Engineer: The target is the ribosomal silencing factor RsfS from Clostridiaceae.

Target sequence: METKQSIDHLMKEIVNHIEEKQGDETVVLNLQDISSMCDYFIISSASSERQLKSIADEIRDGLEEKNIFPNHVEGMREARWILLDYGDIVIHLFLKEDREYYGLETIWKDAPVVNIDTL

Starting nanobody, numbered sequentially along the chain: QVQLVESGGGMVQPGGSLRLSCAASGFTFGGSLMSWVRRAPGKGPEWVSDIFIAIGYTWYADSVKGRFTISRDNAKNTLYLQMNSLKPEDTALYYCARVSSPSRGELDHWGQGTQVTVSS

Computed backbone of the complex, before any changes:
Amino acid sequence: METKQSIDHLMKEIVNHIEEKQGDETVVLNLQDISSMCDYFIISSASSERQLKSIADEIRDGLEEKNIFPNHVEGMREARWILLDYGDIVIHLFLKEDREYYGLETIWKDAPVVNIDTL
Amino acid sequence: QVQLVESGGGMVQPGGSLRLSCAASGFTFGGSLMSWVRRAPGKGPEWVSDIFIAIGYTWYADSVKGRFTISRDNAKNTLYLQMNSLKPEDTALYYCARVSSPSRGELDHWGQGTQVTVSS
């Protein structure tokens, strides 16, 4: 119970960081009963590599202020698909033009979508 | 036509190592989510590990974490499973597979499998 509320607060904060940097089409997927990878995906996109890096940096800097650090960061150099692994939450940031090609949402299309407004 | 061909299985003593290979063809390997799955005698399929081929991000079943490493070579369209510190309970037919729906546990293609036997 307490962990669920803490995760919900963290997800809302991450989504706010994404929105501050104008992330596009942000989606949160619940994987708790589906995958052992993590409990949630947060998926968003940007129109340029510069914007995508800016979103990733905004998330990392904001969470660092609260002593929250990622387990893994992938894809920062190429900035076409950036993955930020915070354990229970894994964040996927795509260049908009590449989002459908990698098909992450199609692969997990049956995962429940989390209504961000109720967090 | 999608094809997945596993190899590298064999008999090994407990504590030993094996490296499995999976040659992939007939699809865009670099854009895929790929998996290793095993089937022990008398049991149903058990998920072992996944990898996002494009970015090299991986995750593992608890029973193999720290002992097994999934990897790939995009130039060769080949998926690997390095298995270390093998135990008798790792004995199984190992399949590589392309994941179509992790939400439903669906694999749309898999190979014939390669047998791994861990025995004294």

Analyst: All structures and binding effects here are computed estimates, with no experimental test behind them.

Engineer: What happens when the nanobody takes Y57H in CDR2, plus S103Y and R104Y in CDR3?

Analyst: Predicted affinity decreases sharply. In the parent sequence, Y57 rests against target M37, H72, L83 and D85, hydrogen bonding to D85. Binder S103 meets target I34, and R104 forms a salt bridge with target D110. The variant cannot be placed reliably, and the substitutions' individual costs cannot be separated.

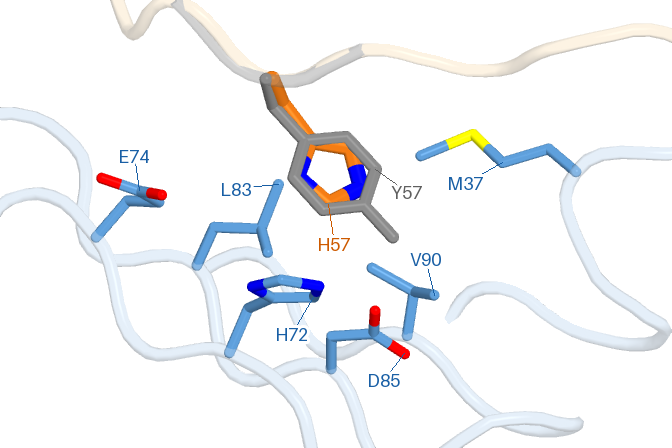
Y57H overlaid on the parent pose, with the old side chain gray, the new one orange, and target residues including M37, H72, L83 and D85 blue. In every panel, a dashed line is a polar contact in that particular model; the discussion ignores those that don't recur across predictions.

Engineer: How about L33V alone, in CDR1?

Analyst: It ranks lower. Binder L33 lies against target W108. Valine is also hydrophobic but shorter, so it may not reach that ring, though there is no dependable pose to confirm this.

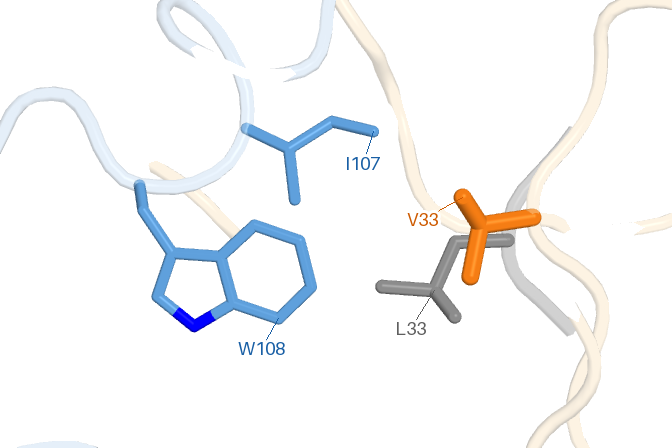
L33V beside target I107 and W108.

Engineer: And P102Q in CDR3?

Analyst: Predicted affinity is much lower. Binder P102 presents a nonpolar ring to target I107 and W108. A flexible, polar glutamine probably suits that patch poorly, but the variant's placement is uncertain.

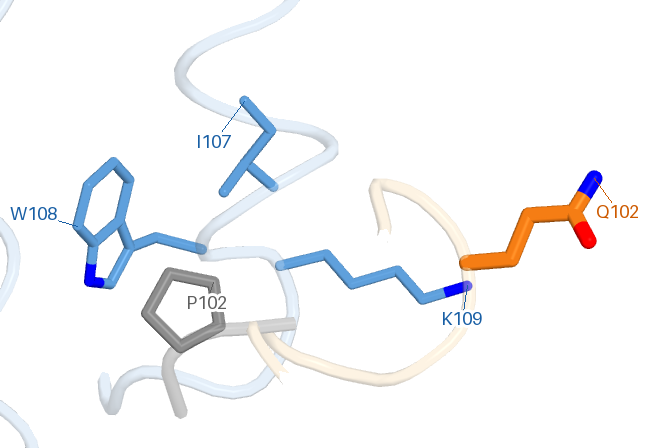
P102Q on the parent pose, near target I107, W108 and K109.

Engineer: What does P102L do at the same position?

Analyst: Predicted affinity is about unchanged. Leucine keeps target I107 and trades W108 for S35 and F41. Binder residues 102 and 103 both gain backbone hydrogen bonds to target I107, and S103 reaches target A111. The contrast with glutamine suggests that nonpolar character matters more here than proline's ring. The parent sequence keeps P102.

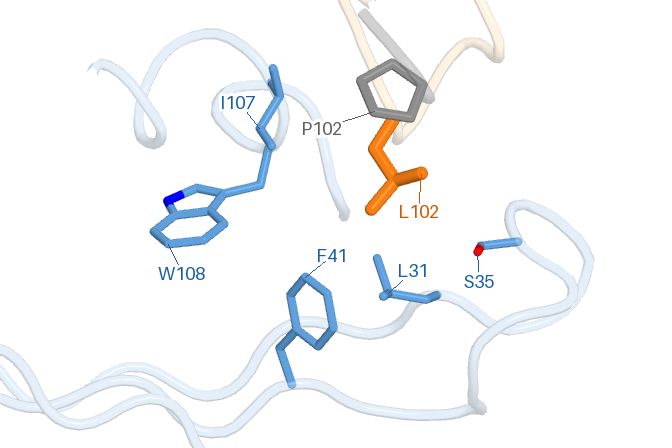
P102L among target S35, F41, I107 and W108.

Engineer: What about Y57V, S100L and S103Y together?

Analyst: This variant ranks far lower and has no trustworthy pose. Valine lacks the ring of binder Y57 and cannot make its hydrogen bond to target D85. Meanwhile, binder S100, which grazes target I107, and S103, against target I34, both grow larger. Lost contact or crowding could be responsible.

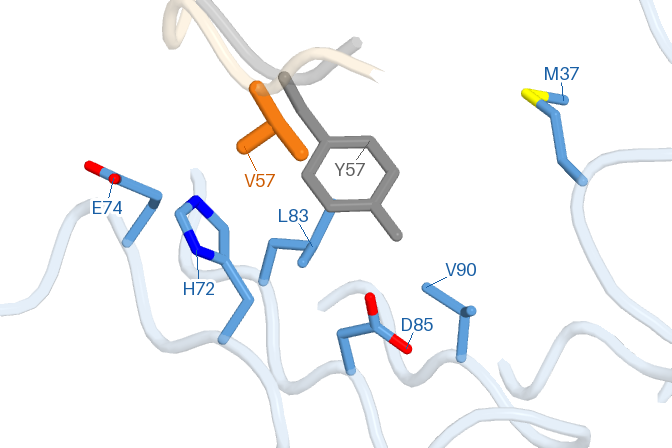
Y57V with target M37, H72, L83 and D85.

Engineer: Suppose the substitutions are just Y57T and S103Y.

Analyst: That pair is expected to reduce affinity greatly. Threonine has a hydroxyl, but probably sits too far back to reach target D85, while tyrosine may crowd target I34. Without a reliable structure, both explanations remain inferences.

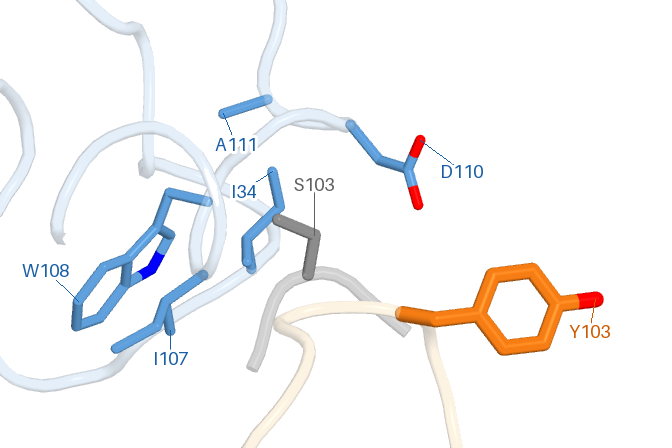
S103Y superimposed on the parent pose, near target I34, I107 and D110.

Engineer: How does Y57V fare with P102E and S103M?

Analyst: Predicted affinity falls steeply, and no clear binding mode emerges. Besides losing the Y57 ring, the binder puts a negative charge where proline meets hydrophobic target I107 and W108, and a longer side chain by target I34. Any of these could contribute.

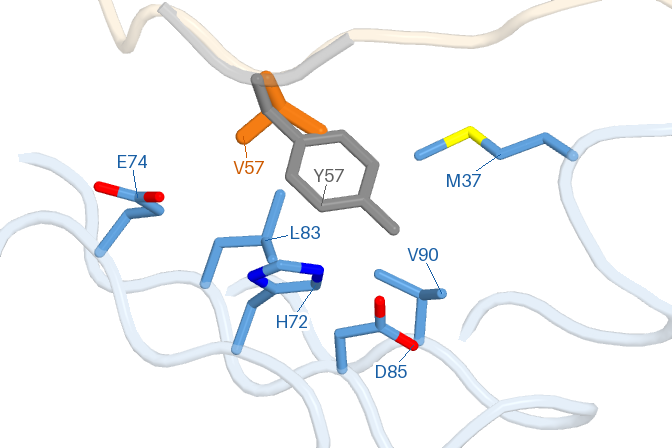
Y57V on the parent pose, facing target M37, H72, L83 and D85.

Engineer: And G31L in CDR1, combined with Y57H and S103W?

Analyst: It ranks far below the parent sequence. Binder G31 only brushes target Y101 and Y102, and the uncertain pose hides what leucine does there. Histidine may not reproduce the hydrogen bond to target D85, and tryptophan may be too bulky beside target I34.

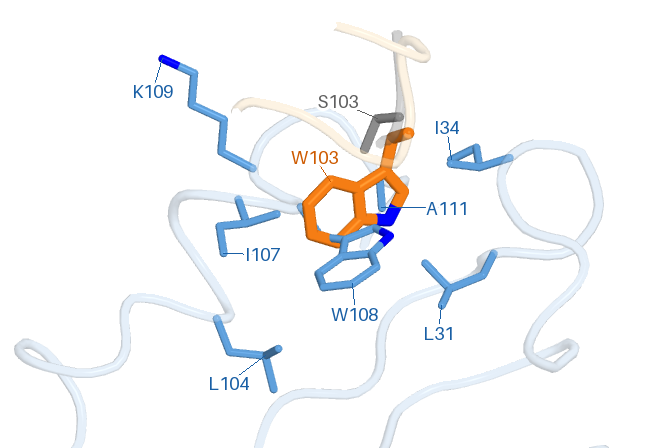
S103W overlaid on the parent pose, amid target L31, I34, I107 and W108.

Engineer: What if the substitutions are all in CDR2: F52L, A54L and Y57T?

Analyst: Predicted affinity is far lower. Binder F52 contacts target M37, W81, H92, L104 and W108, while the small A54 fits against target W81 and Y102. The variant has no convincing placement, but removing two aromatic rings while enlarging alanine plausibly spoils that fit. The starting nanobody remains the parent sequence.

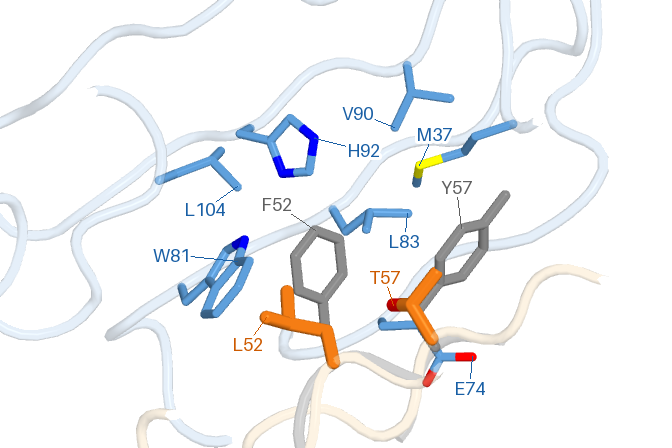
Y57T and F52L on the parent pose, with target M37, W81, L83 and H92.

Engineer: What does G31I do by itself?

Analyst: Predicted affinity increases. Where glycine hardly reaches target Y101 and Y102, isoleucine settles against both. Its branched hydrocarbon probably covers aromatic surface that glycine leaves exposed. G31I is carried into the parent sequence.

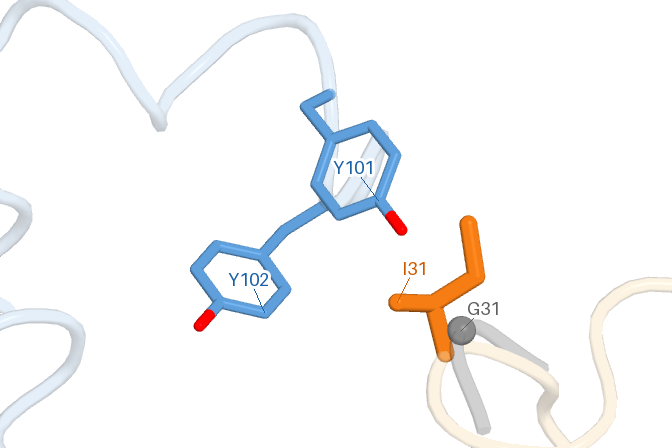
G31I next to target Y101 and Y102.

Engineer: On that background, what about T28P in CDR1 with R104D?

Analyst: The variant ranks higher and becomes the parent sequence. Binder T28 only skims target Y101, and R104 pairs with target D110 but also sits near the positive target K109. Neither new residue makes a persistent contact. Relative to the G31I parent, however, binder L33 gains target W108, and F52 gains target L83 and H92. Less repulsion from K109 or better seating may help, but neither substitution can be credited alone.

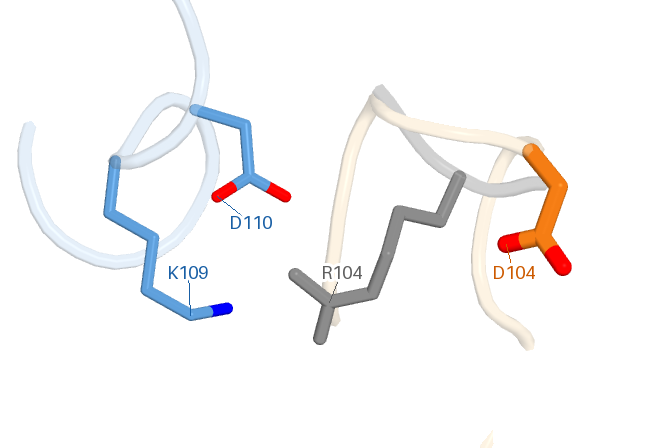
R104D with target K109 and D110.

Engineer: How does T58A in CDR2 compare?

Analyst: It ranks about the same. Neither threonine nor alanine consistently touches the target, which fits the neutral result. The parent sequence retains T58.

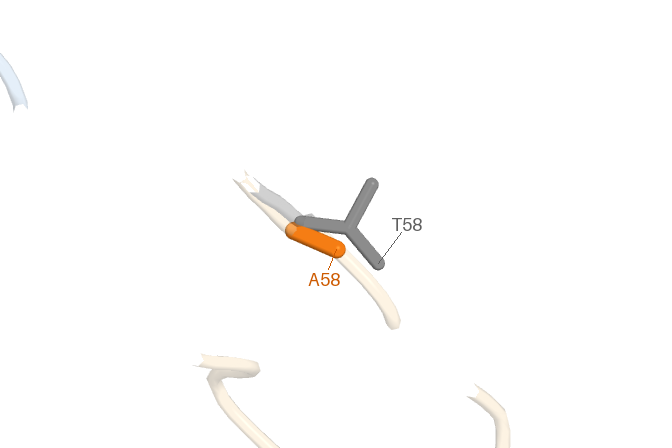
T58A, with no target residue near enough to show.

Engineer: What about P28D and I31G, with L107F in the binder's CDR3?

Analyst: Predicted affinity decreases greatly, and the pose is unresolved. Binder P28 and L107 have no stable target contacts, whereas I31 lies on target Y101 and Y102. Losing isoleucine is a likely contributor, given the earlier G31I result, though the other substitutions may add to the cost.

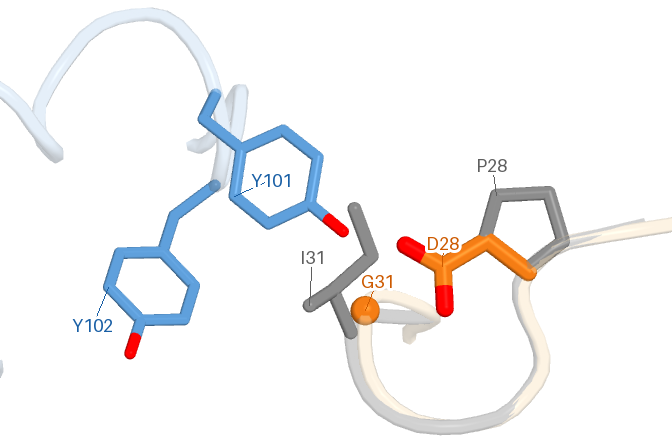
I31G and P28D superimposed on the parent pose, by target Y101 and Y102.

Engineer: And I31G paired with F52E?

Analyst: Together they are expected to reduce affinity severely. The binder gives up isoleucine against the target tyrosines and replaces a ring surrounded by target M37, W81, L83, H92, L104 and W108. Burying a carboxylate in that largely nonpolar site is probably costly, although no reliable pose shows it.

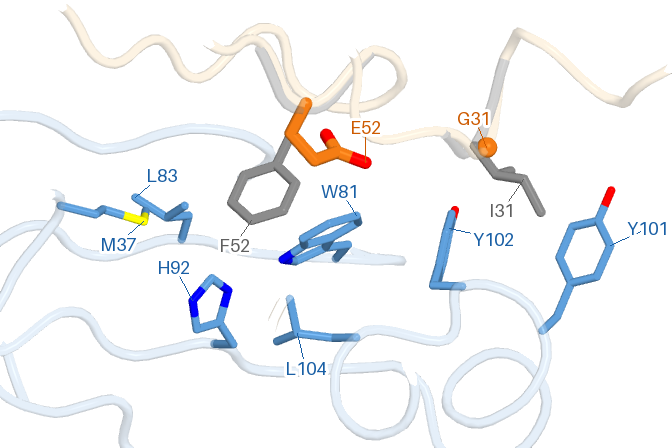
F52E and I31G on the parent pose, with target M37, W81, Y101 and Y102.

Engineer: What comes of L33Y, F52Y and W59L?

Analyst: Predicted affinity is higher, and all three enter the parent sequence. The pose shifts. Binder Y33 keeps target W108 but not I107. Y52 keeps target M37 and W108 and adds F41, leaving W81, L83, H92 and L104. L59 lacks the tryptophan's contact with target M37.

Elsewhere, binder P28 now meets target Y101 and Y102, and I31 exchanges target Y101 for W81. Binder A54 loses target Y102, and I55 loses target W81. The new tyrosines may suit the surface around target W108 in this orientation, but the contacts do not single out a cause.

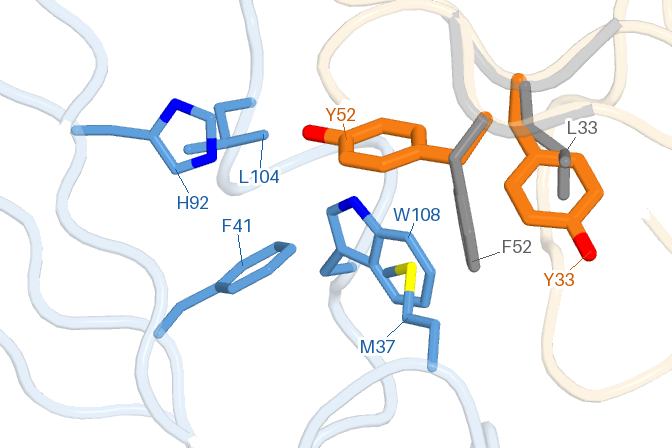
F52Y and L33Y near target M37, F41 and W108, with the previous binder overlaid on the new pose.

Engineer: From there, how about Y52V, S100M and S101W?

Analyst: That combination ranks much lower, with no settled pose. Valine removes the ring against target M37, F41 and W108. Tryptophan replaces a serine that hydrogen bonds to target D110, and methionine adds bulk where binder S100 lightly touches target T106, I107 and K109. Both packing and polar contact may suffer.

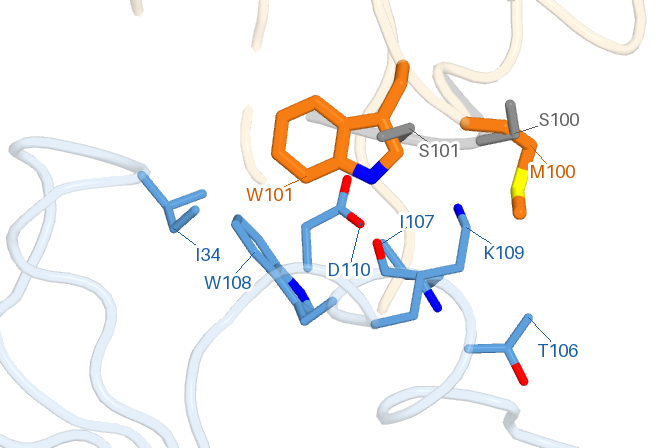
S101W and S100M on the parent pose, near target T106, I107, K109 and D110.

Engineer: What is the effect of Y33N alone?

Analyst: Predicted affinity drops sharply. Binder Y33 leans on target W108, and a small polar asparagine probably cannot cover that ring. The variant's geometry is uncertain, but this result and L33V both suggest that the position needs reach and nonpolar surface.

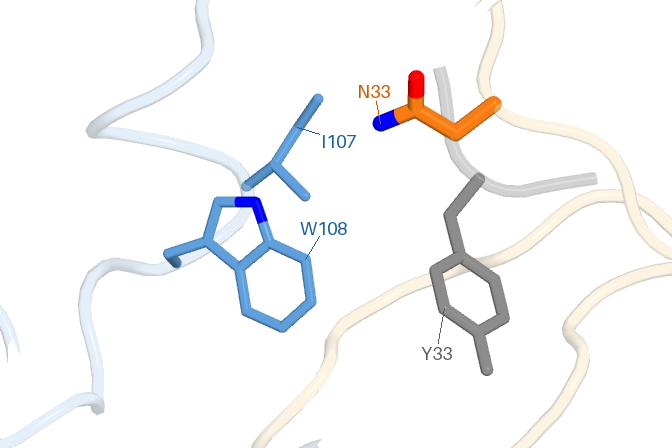
Y33N alongside target I107 and W108.

Engineer: And S100P in CDR3?

Analyst: A large decrease in affinity is predicted. Binder S100 makes only glancing contact with target T106, I107 and K109, so the contacts do not explain it. Proline restricts the backbone and removes its amide hydrogen, which might distort CDR3, but no dependable pose is available.

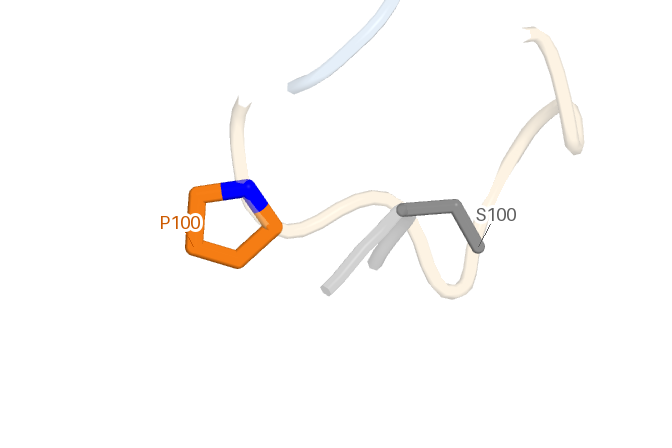
S100P, with no target residue within drawing range.

Engineer: What about Y57S with S103Y?

Analyst: The variant ranks far lower and cannot be positioned with confidence. In the current parent sequence, Y57 contacts target S36 and M37, hydrogen bonding to S36. Binder S103 contacts target I34 and D110, hydrogen bonding to D110. Both replacements keep a hydroxyl but change its reach, possibly breaking both bonds.

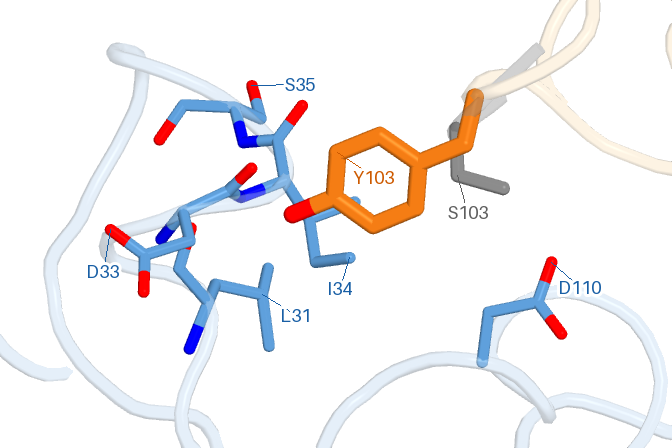
S103Y overlaid on the parent pose, near target I34, S35 and D110.

Engineer: Which design ranks highest overall, and what does this target want from a binder?

Analyst: The best carries T28P, G31I, L33Y, F52Y, W59L and R104D. Its predicted affinity is far higher than the starting nanobody's, with moderate confidence in the modeled interface.

Its sequence: QVQLVESGGGMVQPGGSLRLSCAASGFPFGISYMSWVRRAPGKGPEWVSDIYIAIGYTLYADSVKGRFTISRDNAKNTLYLQMNSLKPEDTALYYCARVSSPSDGELDHWGQGTQVTVSS

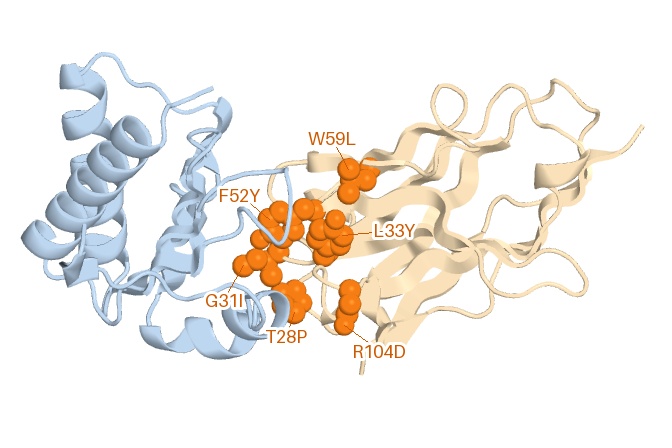
The whole final complex, with the target pale blue, the binder pale orange, and side chains that differ from the start as orange spheres.

Analyst: The predictions favor hydrophobic and aromatic coverage from CDR1 and CDR2. Binder I31 lies against target W81, F94, Y102 and L104, with P28 on target Y101 and Y102. Large side chains at binder 33 and 52, both tyrosine in the best design, meet target W108. Binder A54 contacts target W81, and I55 covers target M37, L83 and D85.

They also favor keeping binder Y57 for packing and hydrogen bonding, a nonpolar residue at 102 against target I107, and serines at 101 and 103 that hydrogen bond to target D110. The case for Y57 and those serines is less direct, since they change only in combinations. The salt bridge from binder R104 appears dispensable.

The predictions disfavor short side chains at binder 33, glycine at 31, proline at 100 and glutamine at 102, along with combinations that remove the aromatic ring at 52, replace Y57 or enlarge S103.